# Swapping nanobody residues against a bacterial PRC-barrel protein

The target is a bacterial PRC-barrel domain-containing protein: MSDYKLDGNYLRDRRGIKIGRIDGKYIRDGKSTIVGRIDDKYIRDSHGIKIADFDGTYIKDKRGVKIGTIDDVHKSINGVGGISLVALWILFVR

The starting binder is a 114-residue nanobody (VHH): QVQLVESGGGLVQAEGSLRLSCLVSGDYFDTDGMGWYRQAPGKQREFVARIVYVGLPKYADSVRGRFTISKDNSKKTLYLQMGSLQPEDTAVYYCRLALSRAYWGQGTQVTVSS

In silico complex, binder last:
């Protein structure tokens, strides 16, 4: 049973609180502050610095170390998505 | 390779405090892939606390307000400050680092007497 849910573009925790949001190429927190950005296969922080990449299966941090897979994301977040869902996982969940 | 070494456990009276440490060797210290879990005798290992990239750390409901997770990047050390300890907090406490798979320390015993 997943502790988080993607409800439309909103990431909700197990209490139903909106903790994050997908806004196109931007990832925002619950106060709509930009906390991440998506650039092709790269996940970046709010300053544009790469924090991870995703190849469709594997998630690697900025050092190239594998930190998880799409399956790990789905264990934590109930919802459909690609790199945007991975970004929510990296920023708010893992 | 990756090694996680917990310390700081021991015997403490109810309402007492302890501070656990987890030293991470190698280049794998990760500010947002680390947390604490615990396992009491005869029970499943359960989540205690986790540092996340954005926002405040996450805590199990049973420890929220009593425990504080923190880190010192320069010392590659994760901490768990435990206050207002109760007998129900008695467990082996494990540090966890989530990379391609979960890495665990050997654990440190915390025993809270009434």
């Amino acid at each position: 049973m997943s502790d988080y849910k993607l409800d439309g573009n909103y990431l909700r925790d197990r209490r139903g609180i909106k903790i994050g949001r997908i806004d196109g190429k931007y990832i925002r927190d619950g106060k709509s502050t930009i906390v991440g950005r998506i650039d092709d296969k790269y996940i970046r922080d709010s300053h544009g610095i790469k924090i991870a990449d995703f190849d469709g299966t594997y998630i690697k941090d900025k050092r190239g170390v594998k930190i998880g897979t799409i399956d790990d994301v789905h264990k934590s977040i109930n919802g459909v998505g690609g790199i945007s869902l991975v970004a929510l996982w990296i920023l708010f969940v893992r | 390779q990756v090694q996680l070494v917990e310390s700081g456990g021991g015997l403490v009276q109810a309402e007492g405090s302890l501070r656990l440490s987890c030293l991470v060797s190698g280049d794998y210290f990760d500010t947002d892939g680390m947390g604490w879990y615990r396992q009491a005798p005869g029970k499943q290992r359960e989540f205690v606390a986790r540092i996340v990239y954005v926002g405040l750390p996450k805590y199990a409901d049973s420890v929220r307000g009593r425990f504080t997770i923190s880190k010192d990047n320069s010392k590659k050390t994760l901490y768990l400050q435990m206050g207002s300890l109760q007998p129900e907090d008695t467990a082996v406490y494990y540090c966890r680092l989530a990379l391609s798979r979960a890495y665990w320390g050997q654990g440190t015993q915390v025993t809270v007497s009434s």

The target site combines a hydrophobic helical stretch, I90 to V93, with strand residues including Y4, I19, V35, I51 and V65 to G68. Its charged residues include R14, D61, R63, K66, D72 and R94.

Numbering is sequential along each chain, with no antibody scheme, and CDR1 to CDR3 are the nanobody's binding loops. Every structure and binding outcome here comes from computation rather than experiment.

## Variant 1

What is the verdict on A98E/S100W, made in the starting design?

Result: Detrimental, by prediction. The swaps put an acid and a bulky aromatic ring into CDR3. Neither the start nor this variant can be placed reliably on the target, so contacts cannot explain the drop. The start remains the best design so far.

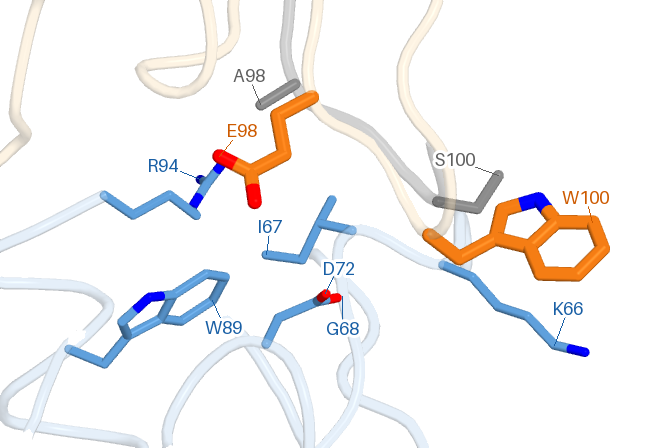
Binder swaps A98E/S100W near target K66, D72 and R94, with old side chains gray, new ones orange and target residues blue. The close-ups each come from a single predicted structure, whose polar contacts are dashed; the text follows the consensus of the predictions, so the two can differ.

## Variant 2

How does I51A/V54Y affect the thermodynamic favourability of binding?

Result: It is predicted to go down. CDR2 loses hydrophobic bulk at position 51 and gains a ring at 54. The binding arrangement is still uncertain, leaving the cause unknown, and both swaps are dropped.

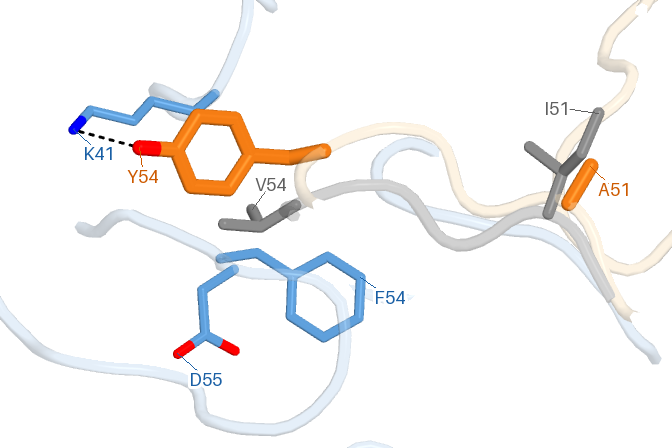
Binder swaps I51A/V54Y near target K41, F54 and D55, with the old binder laid onto the new pose.

## Variant 3

True or false: compared with the best design so far, K58V changes binding very little.

Result: False; predicted binding improves. The nanobody now takes a credible position, with V58 in CDR2 just grazing target Y4. So light a contact hardly explains the gain, though shedding a lysine may help against a site rich in positive charge. K58V is carried forward.

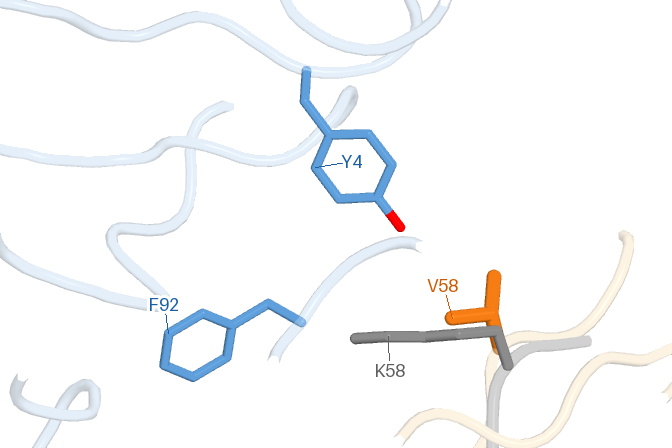
Binder swap K58V with target Y4 and F92.

## Variant 4

Is it true that Y28S/S100A would leave binding unaffected?

Result: No, binding is expected to drop. Beforehand, Y28 in CDR1 brushes target R63, while S100 in CDR3 rests against target K66 and shares a backbone hydrogen bond with it. Afterwards the placement is unreliable. Alanine could make the same backbone bond, so the old contacts offer no clear cause. Neither swap is kept.

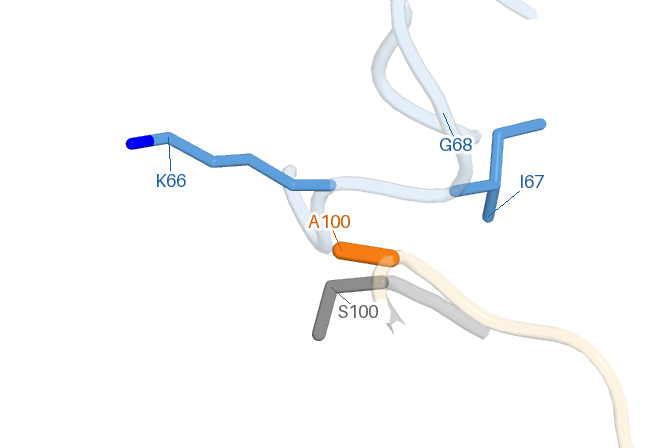
Binder swap S100A beside target K66, I67 and G68.

## Variant 5

What is the verdict on T31P/Y53F?

Result: Strongly detrimental in the prediction. T31 in CDR1 starts in light contact with target R63, and Y53 in CDR2 lies against target I51 and L91. The variant has no dependable placement. Proline restricts the backbone and phenylalanine lacks tyrosine's hydroxyl, but this pair cannot separate the two effects. Both are discarded.

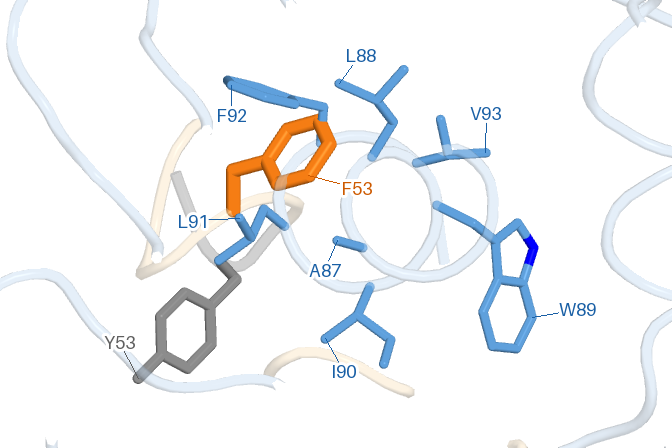
Binder swap Y53F near target I90, L91 and F92, with the variant laid onto the earlier pose.

## Variant 6

What does G33L/L99S do to the favourability of binding?

Result: Computed favourability falls sharply. G33 in CDR1 only skims target R94, as L99 in CDR3 does target K66, I67 and R94, yet the swaps leave the complex poorly defined. Position 33 may lack room for a side chain, or 99 may need to stay nonpolar. The K58V design stands.

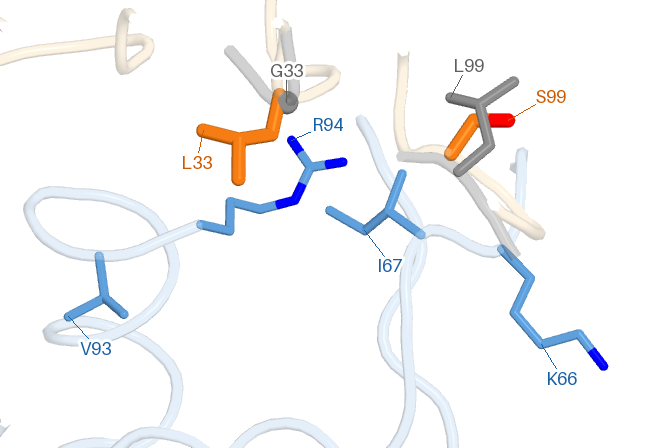
Binder swaps G33L/L99S near target K66, I67 and R94, with the variant laid onto the earlier pose.

## Variant 7

True or false: V52G/Y53R makes little difference to binding.

Result: False; modelled binding deteriorates greatly. In the best design so far, CDR2 sets V52 against target F92 and Y53 against target I51 and L91. Glycine removes one side chain and arginine brings a charge to this greasy patch, which may be why no convincing arrangement remains. The pair is dropped.

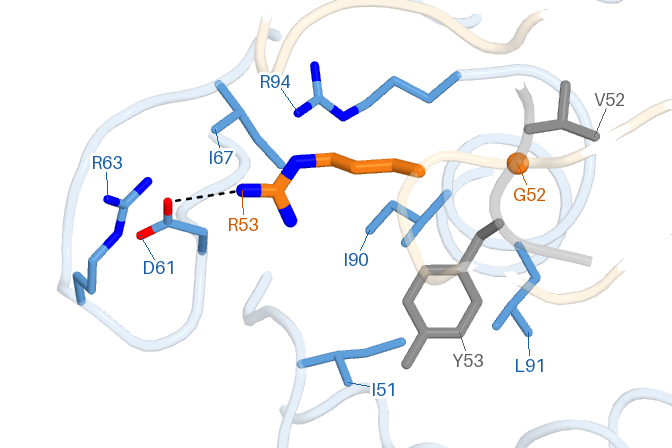
Binder swaps V52G/Y53R with target I51, D61, I90 and L91.

## Variant 8

Is it true that T31L/V52T would leave binding as it is?

Result: No, binding is predicted to rise. Where T31 in CDR1 only grazes target R63, L31 nestles against target I51, D61 and I90, and its backbone hydrogen-bonds to target R94. In CDR2, T52 keeps the similarly shaped valine's contact with target F92, and L56 gains contact with target I19.

Leucine's fuller cover of hydrophobic surface is a plausible reason, although neither swap is tested alone. Both are carried forward with K58V.

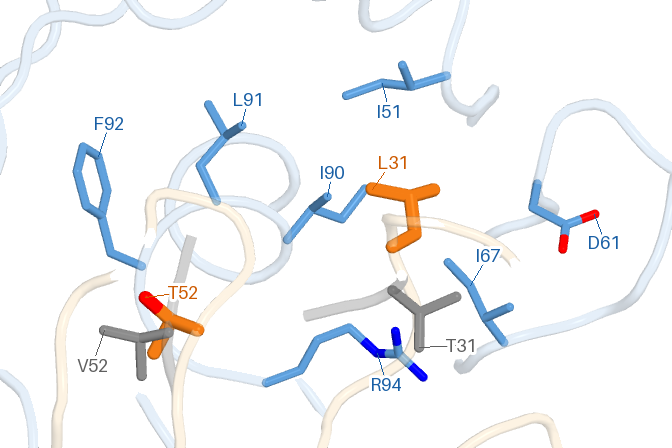
Binder swaps T31L/V52T near target I51, I90, F92 and R94, with the old binder laid onto the new pose.

## Variant 9

What is the verdict on L31E/G33W?

Result: Highly detrimental, as computed. In CDR1, an acid replaces the leucine lying against target I51, I90 and the acidic D61, while tryptophan replaces the glycine near target R94. The nanobody can no longer be positioned with confidence. Charge repulsion, crowding or both could be responsible, and neither swap is kept.

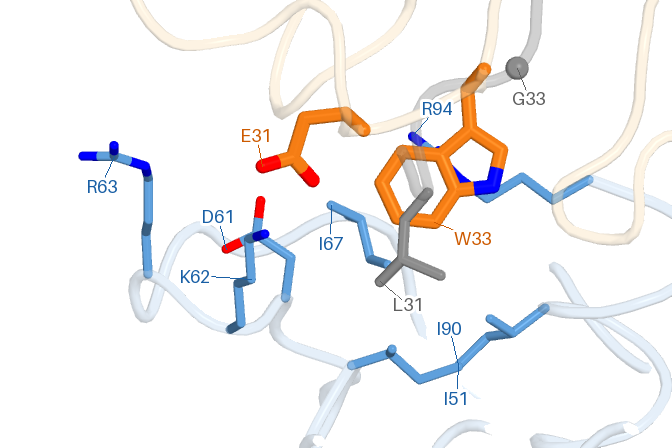
Binder swaps L31E/G33W with target I51, D61, I90 and R94.

## Variant 10

How is the favourability of binding affected by Y53F/L99V?

Result: It is predicted to stay about the same. F53 in CDR2 retains the contacts with target I51 and L91 and adds target D45. In CDR3, V99 trades faint contacts with target R63, I67 and R94 for a firmer one with target V65, and S100 gains a backbone hydrogen bond with target K66.

The tyrosine hydroxyl therefore looks dispensable, which casts suspicion on proline in variant 5. With no clear gain, variant 8 remains the best design so far.

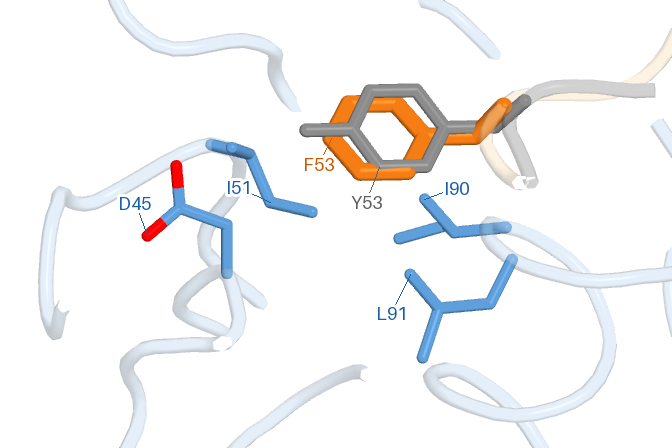
Binder swap Y53F with target D45, I51, I90 and L91.

## Variant 11

True or false: compared with the best design so far, Y53G/S100V hardly changes binding.

Result: False; predicted binding deteriorates severely. Glycine removes the CDR2 ring that covers target I51 and L91, while valine replaces a CDR3 serine that only brushes target K66. No trustworthy placement survives. Losing the ring seems the likelier cause, given its closer contacts, but both swaps are set aside.

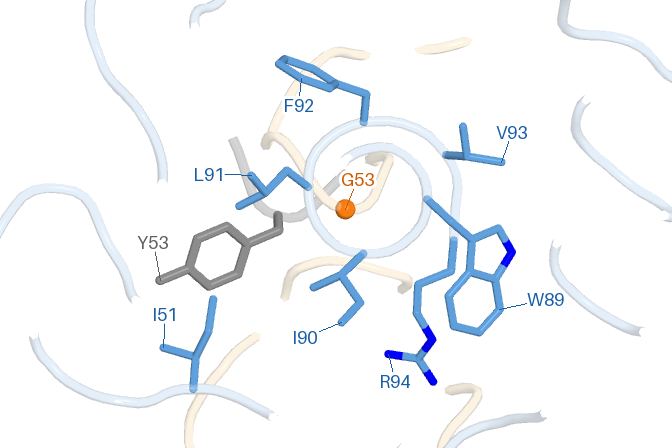
Binder swap Y53G near target I51, I90 and L91, with the variant laid onto the earlier pose.

## Variant 12

Is it true that L56F would leave binding unaffected?

Result: No, modelled binding drops steeply. F56 in CDR2 still meets target I19. New contacts even appear: binder D30 and D32 form salt bridges with target K62 and R94 respectively, and binder T52 reaches target V93.

However, binder V54 loses its backbone hydrogen bond with target L91. The larger ring may push CDR2 out of alignment, at a cost the new contacts do not repay. L56 stays.

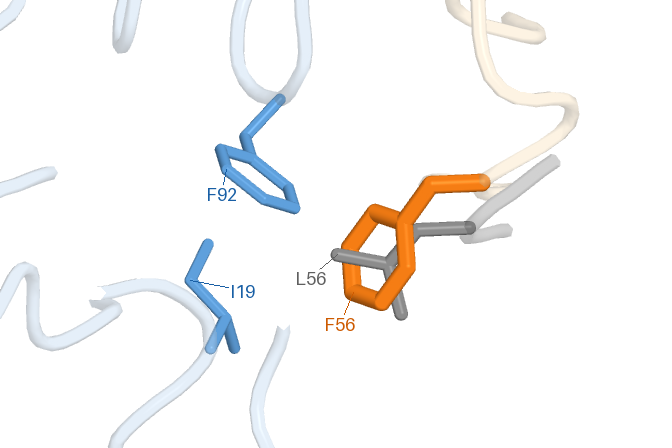
Binder swap L56F with target I19 and F92.

## Variant 13

What is the verdict on A98K/S100V?

Result: Strongly beneficial, by prediction. K98 in CDR3 keeps alanine's backbone hydrogen bond to target R94 and adds a salt bridge with target D72. Binder V100 presses against target K66, which serine only skims, and binder L99 settles onto target I67.

Lysine offers reach and a complementary charge, while valine probably suits the nonpolar stem of target K66. Their shares of the gain cannot be separated. Both are carried forward.

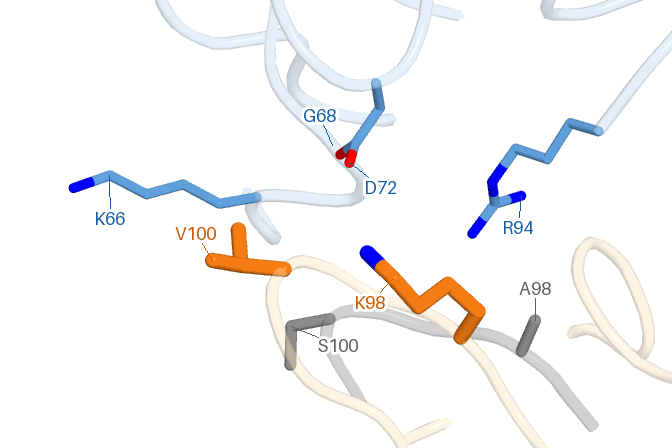
Binder swaps A98K/S100V with target K66, G68, D72 and R94.

## Variant 14

How does the favourability of binding respond to D30Q/V100N?

Result: It goes down in the prediction. Q30 in CDR1 removes a negative charge near target D61 and touches that residue only lightly. N100 in CDR3 exchanges packing against target K66 for a backbone hydrogen bond, and binder D32 gains a salt bridge with target R94.

Meanwhile, binder K98 loses its bridge to target D72, and binder L99 its packing against target I67. These CDR3 losses appear to outweigh the gains, and variant 13 stands.

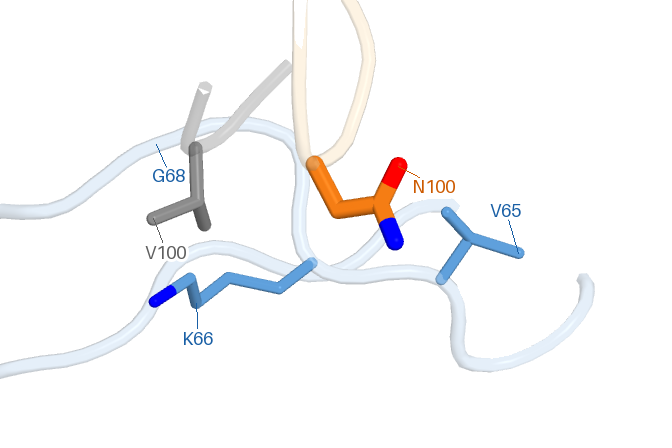
Binder swap V100N with target V65, K66 and G68.

## Variant 15

True or false: L56P changes binding very little.

Result: False; computed binding deteriorates sharply. Without the CDR2 leucine that lies against target I19, the nanobody's position becomes uncertain. Proline has less reach and constrains the backbone, so, like phenylalanine, it may disturb the loop's fit. The swap is dropped.

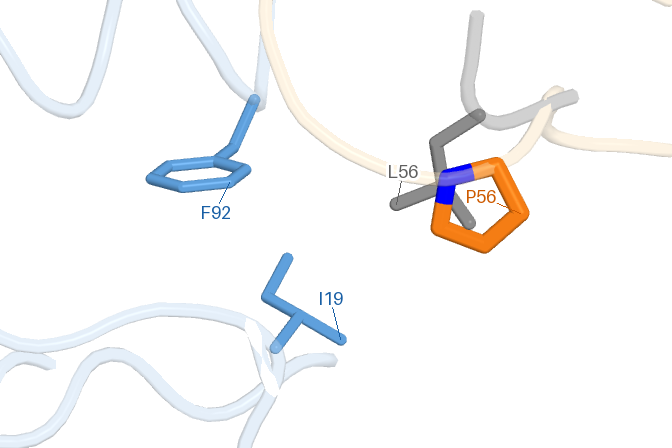
Binder swap L56P near target I19 and F92, with the variant laid onto the earlier pose.

## Variant 16

Is it true that G33D/R50L would have no effect on binding?

Result: No, binding is expected to drop a long way. Beforehand, R50 in CDR2 hydrogen-bonds to target Y4 and the backbone of target V93, and G33 in CDR1 grazes target R94. The variant sits differently, with D33 against target G81 and L50 against target V80. Leucine cannot supply arginine's side-chain hydrogen bonds, which may help orient the nanobody, but crowding at 33 could also contribute. Neither swap is kept.

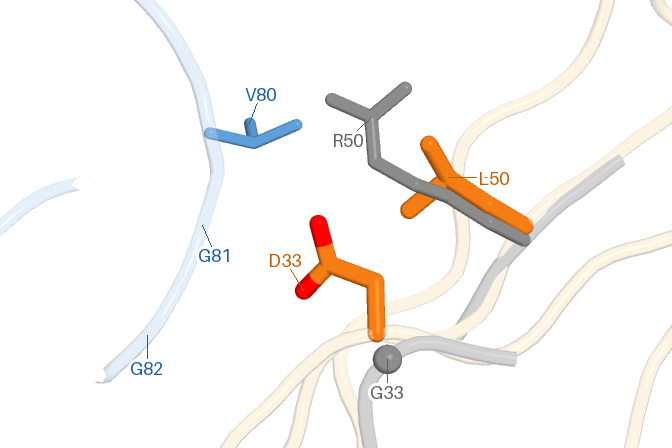
Binder swaps G33D/R50L near target V80, G81 and G82, with the old binder laid onto the new pose.

## The resulting design

The best design overall is variant 13, which carries T31L/V52T/K58V/A98K/S100V. It is predicted to bind far better than the start, and its interface is modelled with confidence.

Its sequence is: QVQLVESGGGLVQAEGSLRLSCLVSGDYFDLDGMGWYRQAPGKQREFVARITYVGLPVYADSVRGRFTISKDNSKKTLYLQMGSLQPEDTAVYYCRLKLVRAYWGQGTQVTVSS

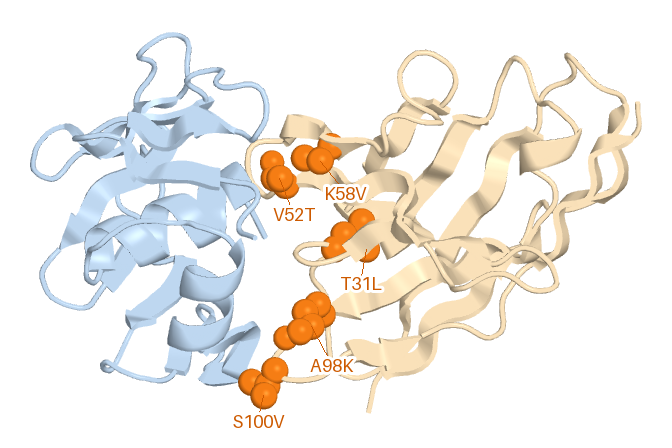
The whole final complex, with the target pale blue, the binder pale orange and side chains that differ from the start as orange spheres.

## What does this target want from a binder?

The predictions favor a CDR2 that fits closely over the target's hydrophobic patch. Binder T52 meets target F92 and V93, and an aromatic ring at binder 53, tyrosine or apparently phenylalanine, covers target I51 and L91. Binder V54 contacts target V35, L91 and F92 and pairs its backbone with that of L91. At binder 56, leucine suits target I19 far better than phenylalanine or proline, while binder R50 adds hydrogen bonds to target Y4 and V93.

In CDR3, they favor lysine at 98 for target D72, with nonpolar side chains at 99 and 100 for target I67 and K66. CDR1 residues 27 to 29 meet target R63 and V65, and the binder's framework D61 forms a salt bridge with target R14. Valine is preferred to lysine at binder 58, and leucine at binder 31 arrives in a favourable pair, though neither is among the final design's main contacts.

The predictions argue against glycine or arginine at binder 53, proline or glutamate at 31, larger residues in place of G33, and the loss of R50, although each of these warnings rests on paired swaps. They also discourage gaining CDR1 salt bridges at the expense of the CDR2 backbone bond or the CDR3 contacts.